# Tuning a nanobody against a cysteine methyltransferase

The target is a cysteine methyltransferase from an Acidobacteriota bacterium.

Target sequence: MLLVDELPSPIGPLTLTVRDGRVCLLHFGPRDSYVDRALARWYPGVTAAAGTAPHVREMLDSYFDGNIAALDRIDVEFNGTPFQRRVWDALRSIEAGATTSYAALAHVVGAPRAVRAVGAANGANPVAVIVPCHRVIGSNGSLTGYGGGMDRKKWLLAHEARHSGLFHSVPGSRSSVLDPGSRF

Starting nanobody, numbered sequentially along the chain: QVQLVESGGGLVQAGGSLRLSCAASGRTSSISTNGWFRQAPGKEREFVAAIISVLDETYYADSVKGRFTISRDNAKNTVYLQMNSLKPEDTAVYYCAAIGGGILAIPERYFDYWGQGTQVTVSS

This is the structural model for those sequences.
């Protein structure tokens, strides 16, 4: 069963699609023809019903409330090439509250000379926010680009930096701190 | 490689003010985040303030909010910490620190470059 859930957020309306408890798309904006064409291509002949995905909503709400590690508790399903999937998997290893560079990401996925291709795969990420492509920036600290727009990228990064010492207040979240005087 | 040098520390009476400066030299264009940390005798080093210029964001420890202001002068490659309404509890060695490219963060473990520290002593 394929479920389409539209919800508000601090960065505007979101549309997420869920298959068997796994998020396969997170789109900035309402359900539109882009969403419907992607679902028809990935899941031919499957009807996408409007509804609510309560567990995913709870984790996203927790993330936006400051529990920035909550995204790790959301299951995803990737529709992409093997190379794209390797890049998207590696993105989920970037710690909330930190960033990495395109060059470092290329090294991690075993393609250190394919930085442009890694950037393209990063930009093709179908599960925005949950798969944190916004955490990839230029090695000089430049934000470069973002498919959801630079205002959303800035918001997400600032949100995660603000809460980076506070992996607590949600049951079961990690509250590891480096020392007693740190917000971590 | 980046070198950081703090200045402006000293002795001040409670309720007073000091401005710390952190001059950066070397490959300063690679700096993504600037921060201040402090360490009091017998305590672990703690976060004070950070600035992430590309996000137009500043961050403060709860203990200094409203009293301390971090700022950056890009032309001088210098970061400042304006410390007002100083308390004896603010007595510590203050370190400026910076993160090199690709990482925007606040936690201490991400900071690659550190100054030597400057002593601030607040007498009652």
């Amino acid at each position: 069963m394929l479920l389409v859930d539209e919800l508000p957020s601090p960065i505007g309306p979101l549309t997420l699609t869920v298959r068997d408890g796994r998020v396969c798309l997170l789109h900035f904006g309402p359900r539109d023809s882009y969403v419907d064409r992607a679902l028809a291509r990935w899941y031919p002949g499957v009807t996408a019903a409007a509804g609510t995905a309560p567990h995913v909503r709870e984790m996203l709400d927790s993330y936006f409330d400051g529990n920035i590690a909550a995204l790790d508790r959301i299951d995803v399903e990737f529709n992409g090439t093997p190379f794209q999937r390797r890049v998207w998997d590696a993105l989920r290893s970037i710690e909330a509250g930190a960033t990495t560079s395109y060059a470092a990401l290329a090294h991690v996925v075993g393609a250190p000379r394919a930085v442009r291709a890694v950037g393209a795969a990063n930009g093709a990420n179908p599960v925005a926010v949950i798969v944190p492509c916004h955490r990839v920036i230029g090695s000089n600290g430049s934000l470069t680009g973002y498919g959801g727009g630079m205002d959303r990228k800035k918001w997400l990064l600032a949100h995660e930096a603000r809460h980076s010492g506070l992996f607590h207040s949600v049951p079961g979240s990690r509250s590891s701190v480096l020392d007693p005087g740190s917000r971590f | 490689q980046v070198q950081l040098v703090e200045s402006g520390g000293g002795l001040v009476q409670a309720g007073g003010s000091l401005r710390l400066s952190c001059a950066a030299s070397g490959r300063t264009s690679s700096i993504s985040t600037n921060g201040w940390f402090r360490q009091a005798p017998g305590k672990e080093r703690e976060f004070v303030a950070a600035i992430i210029s590309v996000l137009d964001e500043t961050y403060y420890a709860d203990s200094v909010k409203g009293r301390f202001t971090i700022s950056r002068d890009n032309a001088k490659n210098t970061v400042y910490l304006q410390m007002n309404s100083l308390k004896p509890e603010d007595t510590a060695v203050y370190y400026c620190a910076a993160i090199g490219g690709g990482i925007l963060a606040i936690p201490e473990r991400y900071f690659d470059y550190w100054g030597q520290g400057t002593q601030v002593t607040v007498s009652s």

All structures and binding effects described here come from computation, not from experiments.

## 1. G102K and R109F

Both swaps fall in the nanobody's CDR3 loop. G102 hydrogen-bonds through its backbone to target T99 and S139, while R109 forms a salt bridge with target E95 and rests against L178.

The pair is predicted to destabilize the complex severely, and no reliable binding geometry emerges. Lysine may crowd the glycine's spot, and phenylalanine cannot form a salt bridge, but either could be responsible. The starting design remains the reference, the best so far.

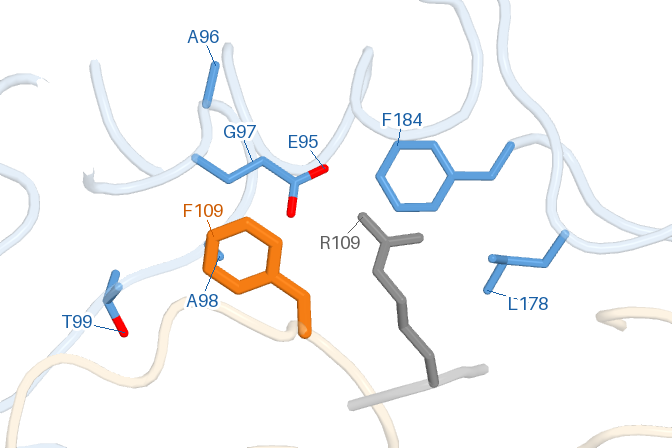
R109F laid onto the earlier pose near target E95 and L178, with the old side chain gray, the new one orange and target residues blue. In every panel, a dashed line is a polar contact in that particular model; only those that persist from model to model count as bonds in the text.

## 2. L104S

CDR3's L104 nestles against target T99 and I137, and its backbone hydrogen-bonds to T99.

Serine is predicted to destabilize the complex greatly, leaving its arrangement uncertain. A small polar side chain probably cannot cover the greasy surface of I137. Leucine stays.

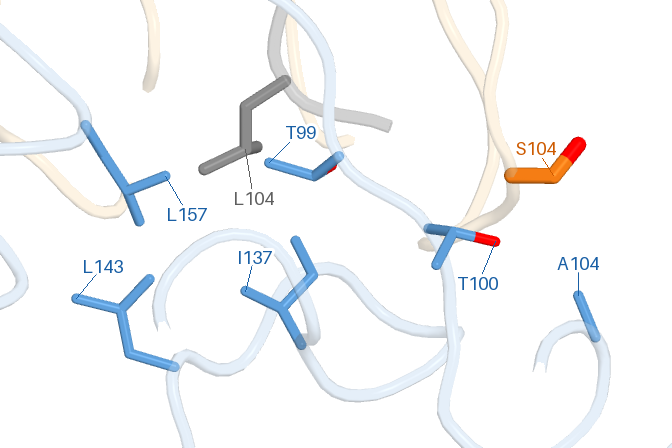
L104S laid onto the earlier pose, with target T99, I137, L143 and L157.

## 3. G101T

G101, also in CDR3, only grazes target S139.

This swap is predicted to stabilize the complex and becomes the reference. Threonine still just grazes S139, while the nanobody shifts and its G102 loses both backbone hydrogen bonds. The contacts do not explain the gain, though replacing a flexible glycine may steady the loop.

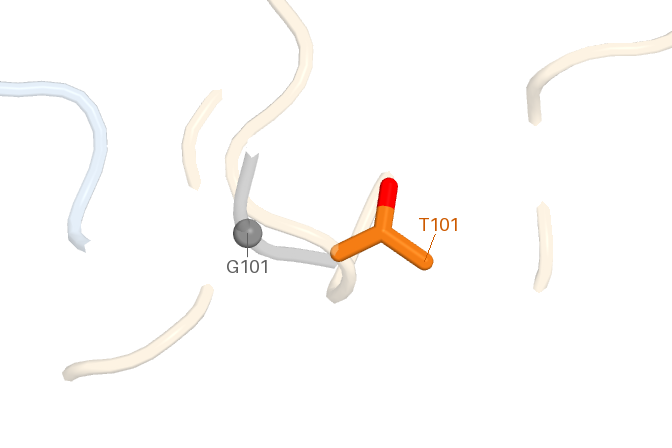
G101T with the old binder laid onto the new pose, and no target residue near enough to draw.

## 4. L55S

In CDR2, L55 lies against target L143 and the helix residues K154, L157 and A158.

The prediction is a strongly destabilized complex with no dependable placement of the nanobody. Leucine seems to fill a hydrophobic patch that serine would leave bare. The reference is unchanged.

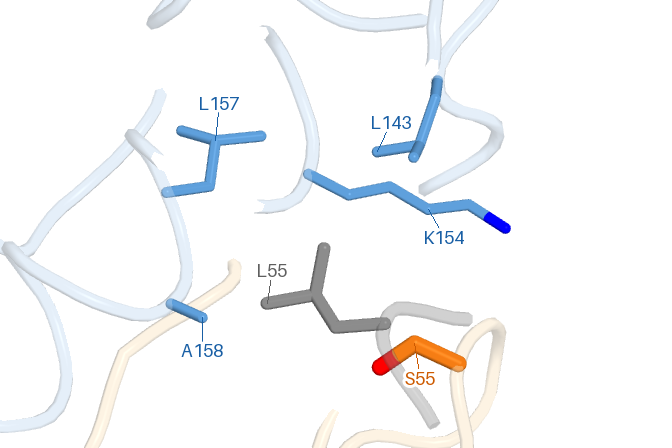
L55S laid onto the earlier pose, among target L143, K154, L157 and A158.

## 5. S53E and T101N

CDR2's S53 has no lasting contact with the target, and CDR3's T101 brushes target S139.

Together the swaps are predicted to stabilize the complex, and both are carried forward. E53 makes no lasting contact either, and N101 only brushes S139, so the contacts reveal neither the cause nor which swap matters.

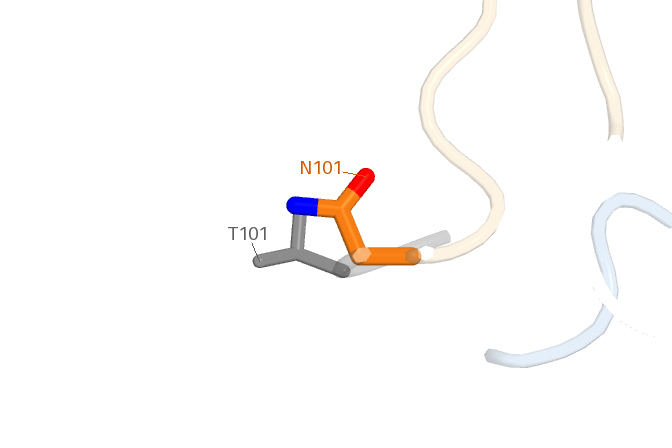
T101N, with no target residue close enough to show.

## 6. L104I and E108R

Nanobody L104 sits against target T99 and I137, whereas E108, further along CDR3, holds no consistent contact.

This candidate is predicted to destabilize the complex sharply and is dropped. The nanobody moves, and neither new residue engages the target steadily. Its A50 meets target F167, but Y59 and I106 leave target A161, and A105 leaves target A98. Either the reshaped side chain or the charge reversal could drive this.

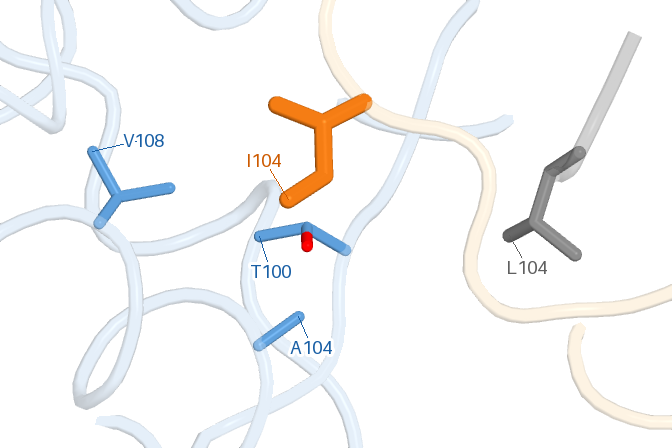
L104I with the old binder laid onto the new pose, near target T100, A104 and V108.

## 7. L55Y and L104E

Two nanobody leucines change here: L55, which touches target L143, K154, L157 and A158, and L104, which touches target T99 and I137.

A large destabilization is predicted, with no trustworthy structure for the complex. Tyrosine may be too bulky for its site, and glutamate would put a charge against a hydrophobic surface. Their effects cannot be separated, and both leucines stay.

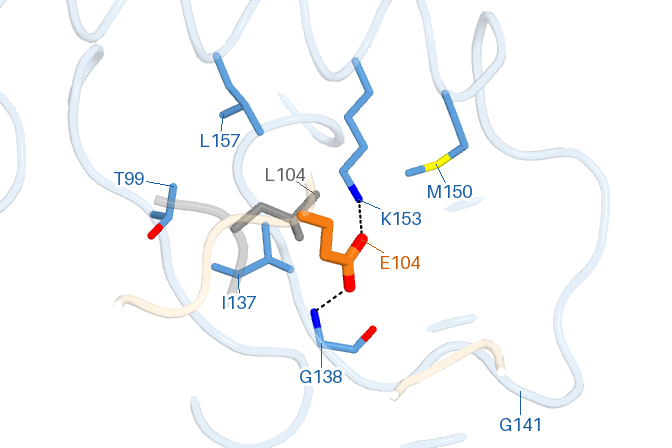
L104E with nearby target residues, including T99, I137, K153 and L157.

## 8. A105S

The methyl group of CDR3's A105 rests on target A98.

Adding a hydroxyl is predicted to destabilize the complex, so alanine remains. Serine hydrogen-bonds to the backbone of target G97 in place of the A98 contact. That bond may not repay the cost of stripping water from the hydroxyl.

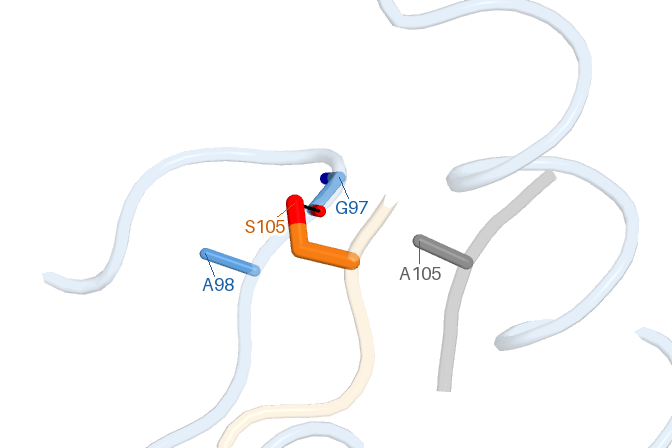
A105S beside target G97 and A98.

## 9. L104I

This candidate changes only nanobody L104, the neighbor of target T99 and I137.

Isoleucine is predicted to destabilize the complex, though less than candidate 6 did, and is not kept. It still touches I137 and adds a backbone-to-backbone hydrogen bond with T99, but no longer sits snugly against that residue. Branching closer to the backbone may give a poorer fit.

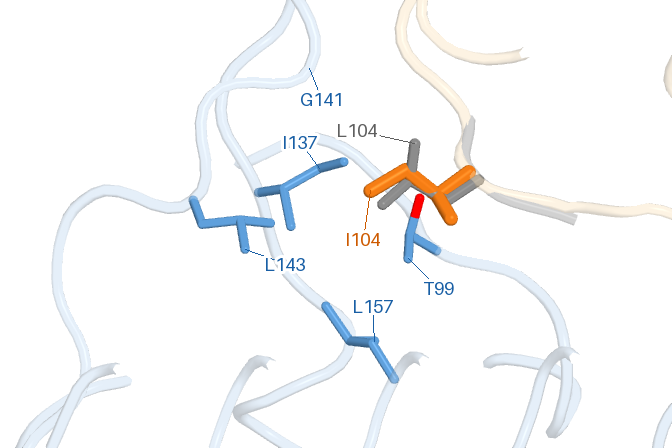
L104I with target T99, I137, G141, L143 and L157.

## 10. I103V and L104I

Nanobody I103 skims target T99, next door to L104 and its contacts with target T99 and I137.

The predicted stability of the complex is essentially unchanged, and the reference stands. V103 also skims T99, and I104 makes the same contacts as in candidate 9. Valine therefore appears to offset isoleucine's penalty, although the contacts do not show how.

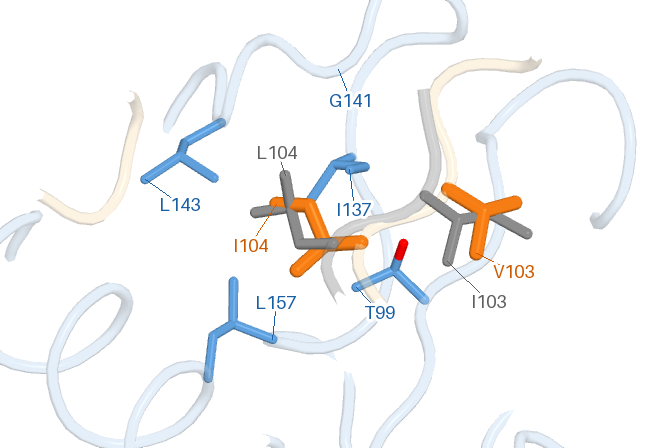
I103V and L104I near target T99, I137 and L143.

## 11. Y110N

CDR3's Y110 hydrogen-bonds to target E95 and leans on target A98.

Asparagine is predicted to destabilize the complex substantially. It holds no lasting contact, the nanobody shifts, and its Y59 leaves target A161. The short side chain probably lacks both the reach and the broad surface of tyrosine, which is retained.

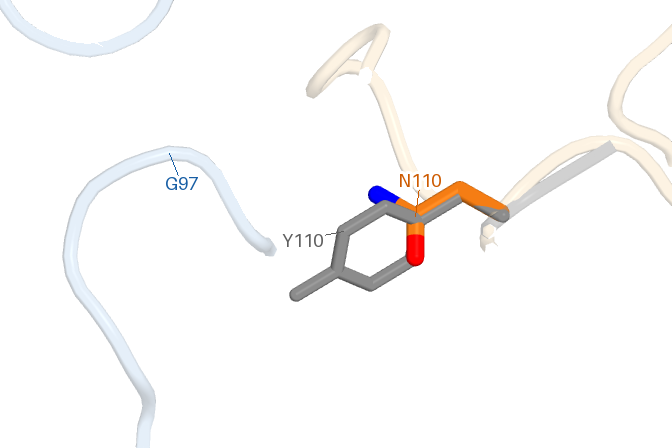
Y110N with the old binder laid onto the new pose, near target G97.

## 12. S29D and N101G

S29 in CDR1 lightly touches target N140, and N101 in CDR3 lightly touches target S139.

These swaps are predicted to destabilize the complex and are set aside. D29 remains at the fringe of N140, G101 grazes target S101 and S139, and nanobody G102 regains its hydrogen bonds to target T99 and S139. As in candidate 3, those bonds accompany the less favored design. A looser loop could be responsible, but so could the aspartate.

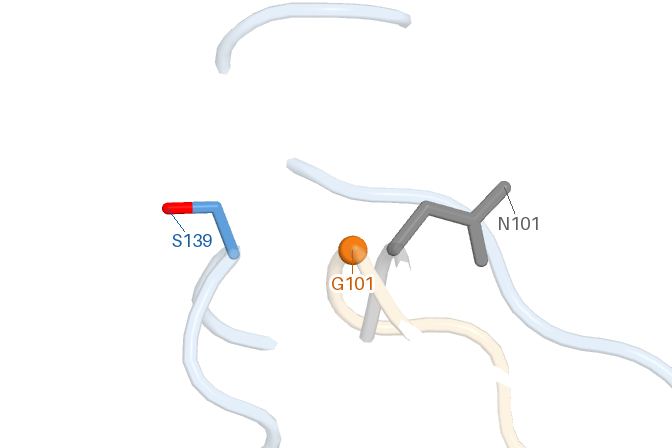
N101G with the old binder laid onto the new pose, beside target S139.

## 13. E108R

Nanobody E108, which has no persistent partner on the target, is swapped alone.

The charge reversal is predicted to destabilize the complex heavily, so glutamate stays. Arginine just reaches target S164 and L166. In the shifted complex, nanobody A50 and I103 gain contacts with target F167 and T99, but L104, A105 and I106 lose target I137, A98 and A161, respectively. E108 may help hold CDR3 in shape, and this swap could explain much of candidate 6's result.

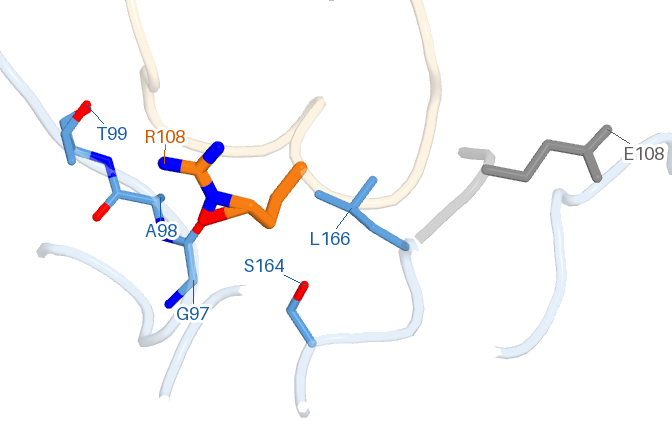
E108R with the old binder laid onto the new pose, near target A98, T99, S164 and L166.

## 14. I52M and L55P

In CDR2, I52 makes glancing contact with target A161, while L55 covers target L143, K154, L157 and A158.

Here the complex is predicted to be greatly destabilized, and its geometry is unresolved. Proline lacks leucine's reach and may distort the loop, though methionine could contribute too. Neither swap is kept.

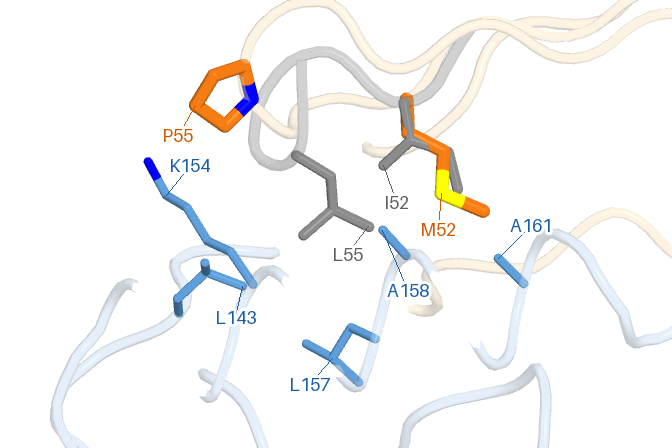
L55P and I52M laid onto the earlier pose, with target L143, K154, L157, A158 and A161.

## 15. G102A and Y110F

Nanobody G102 now lies loosely along target T99 and the stretch from I137 to G141. Y110 bonds to target E95 and touches target A98.

The combination is predicted to destabilize the complex, leaving the reference in place. A102 gains a backbone hydrogen bond to T99 and contacts with I137 and S139. F110 keeps A98 but has no hydroxyl for E95. That missing bond is a plausible cause, although alanine could also strain the loop.

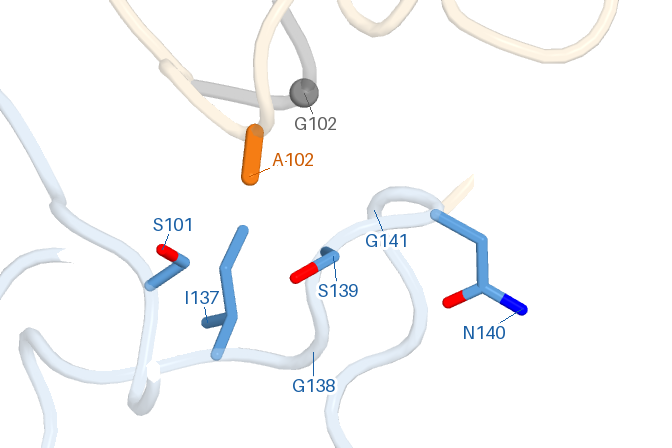
G102A near target I137, G138, S139, N140 and G141.

## 16. P107R and R109K

CDR3's P107 rests against target S164, and R109 forms a salt bridge with target E95.

This pair is predicted to stabilize the complex and becomes the reference. R107 keeps the S164 contact and adds a salt bridge to E95, while K109 preserves the existing one. A second positive partner for the glutamate is the likely benefit, though neither swap is tested alone.

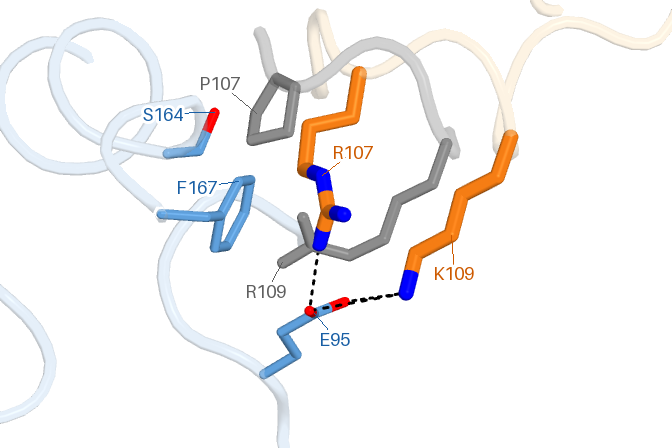
P107R and R109K with target E95, S164 and F167.

## What this target wants

Candidate 16 is the best design overall. It carries S53E, G101N, P107R and R109K, and is predicted to form a much more stable complex than the starting nanobody.

Final sequence: QVQLVESGGGLVQAGGSLRLSCAASGRTSSISTNGWFRQAPGKEREFVAAIIEVLDETYYADSVKGRFTISRDNAKNTVYLQMNSLKPEDTAVYYCAAIGNGILAIREKYFDYWGQGTQVTVSS

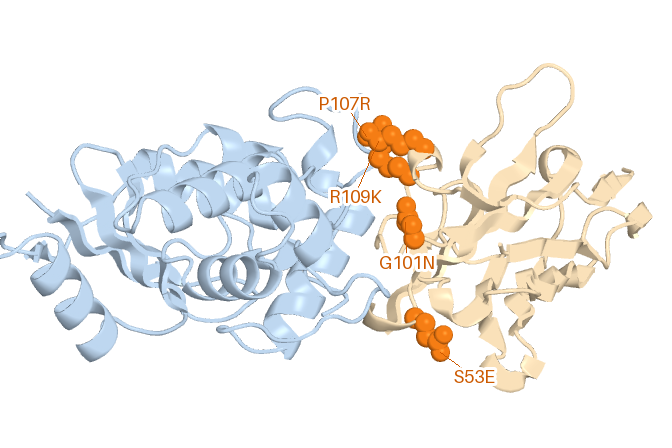
The whole final complex, with the target pale blue, the nanobody pale orange and the side chains that differ from the start as orange spheres.

The predictions favor two hydrophobic anchors on the nanobody: L55 against target L143 and the nearby helix, and L104 against target T99 and I137. Serine is strongly disfavored at both, and even isoleucine at 104 breaks even only alongside I103V.

Around target E95, they favor positive side chains at nanobody positions 107 and 109, plus tyrosine at 110, whose ring also meets target A98. A small nonpolar residue at 105 suits that same alanine. Nanobody V54, E57, Y59 and I106 complete the modelled interface, including a salt bridge from E57 to target R162, but none was varied.

The predictions also argue against glycine at nanobody position 101 and arginine at 108, although neither position makes firm contact in the final design. Nor do they reward hydrogen bonds for their own sake: several candidates gain one and still lose predicted stability.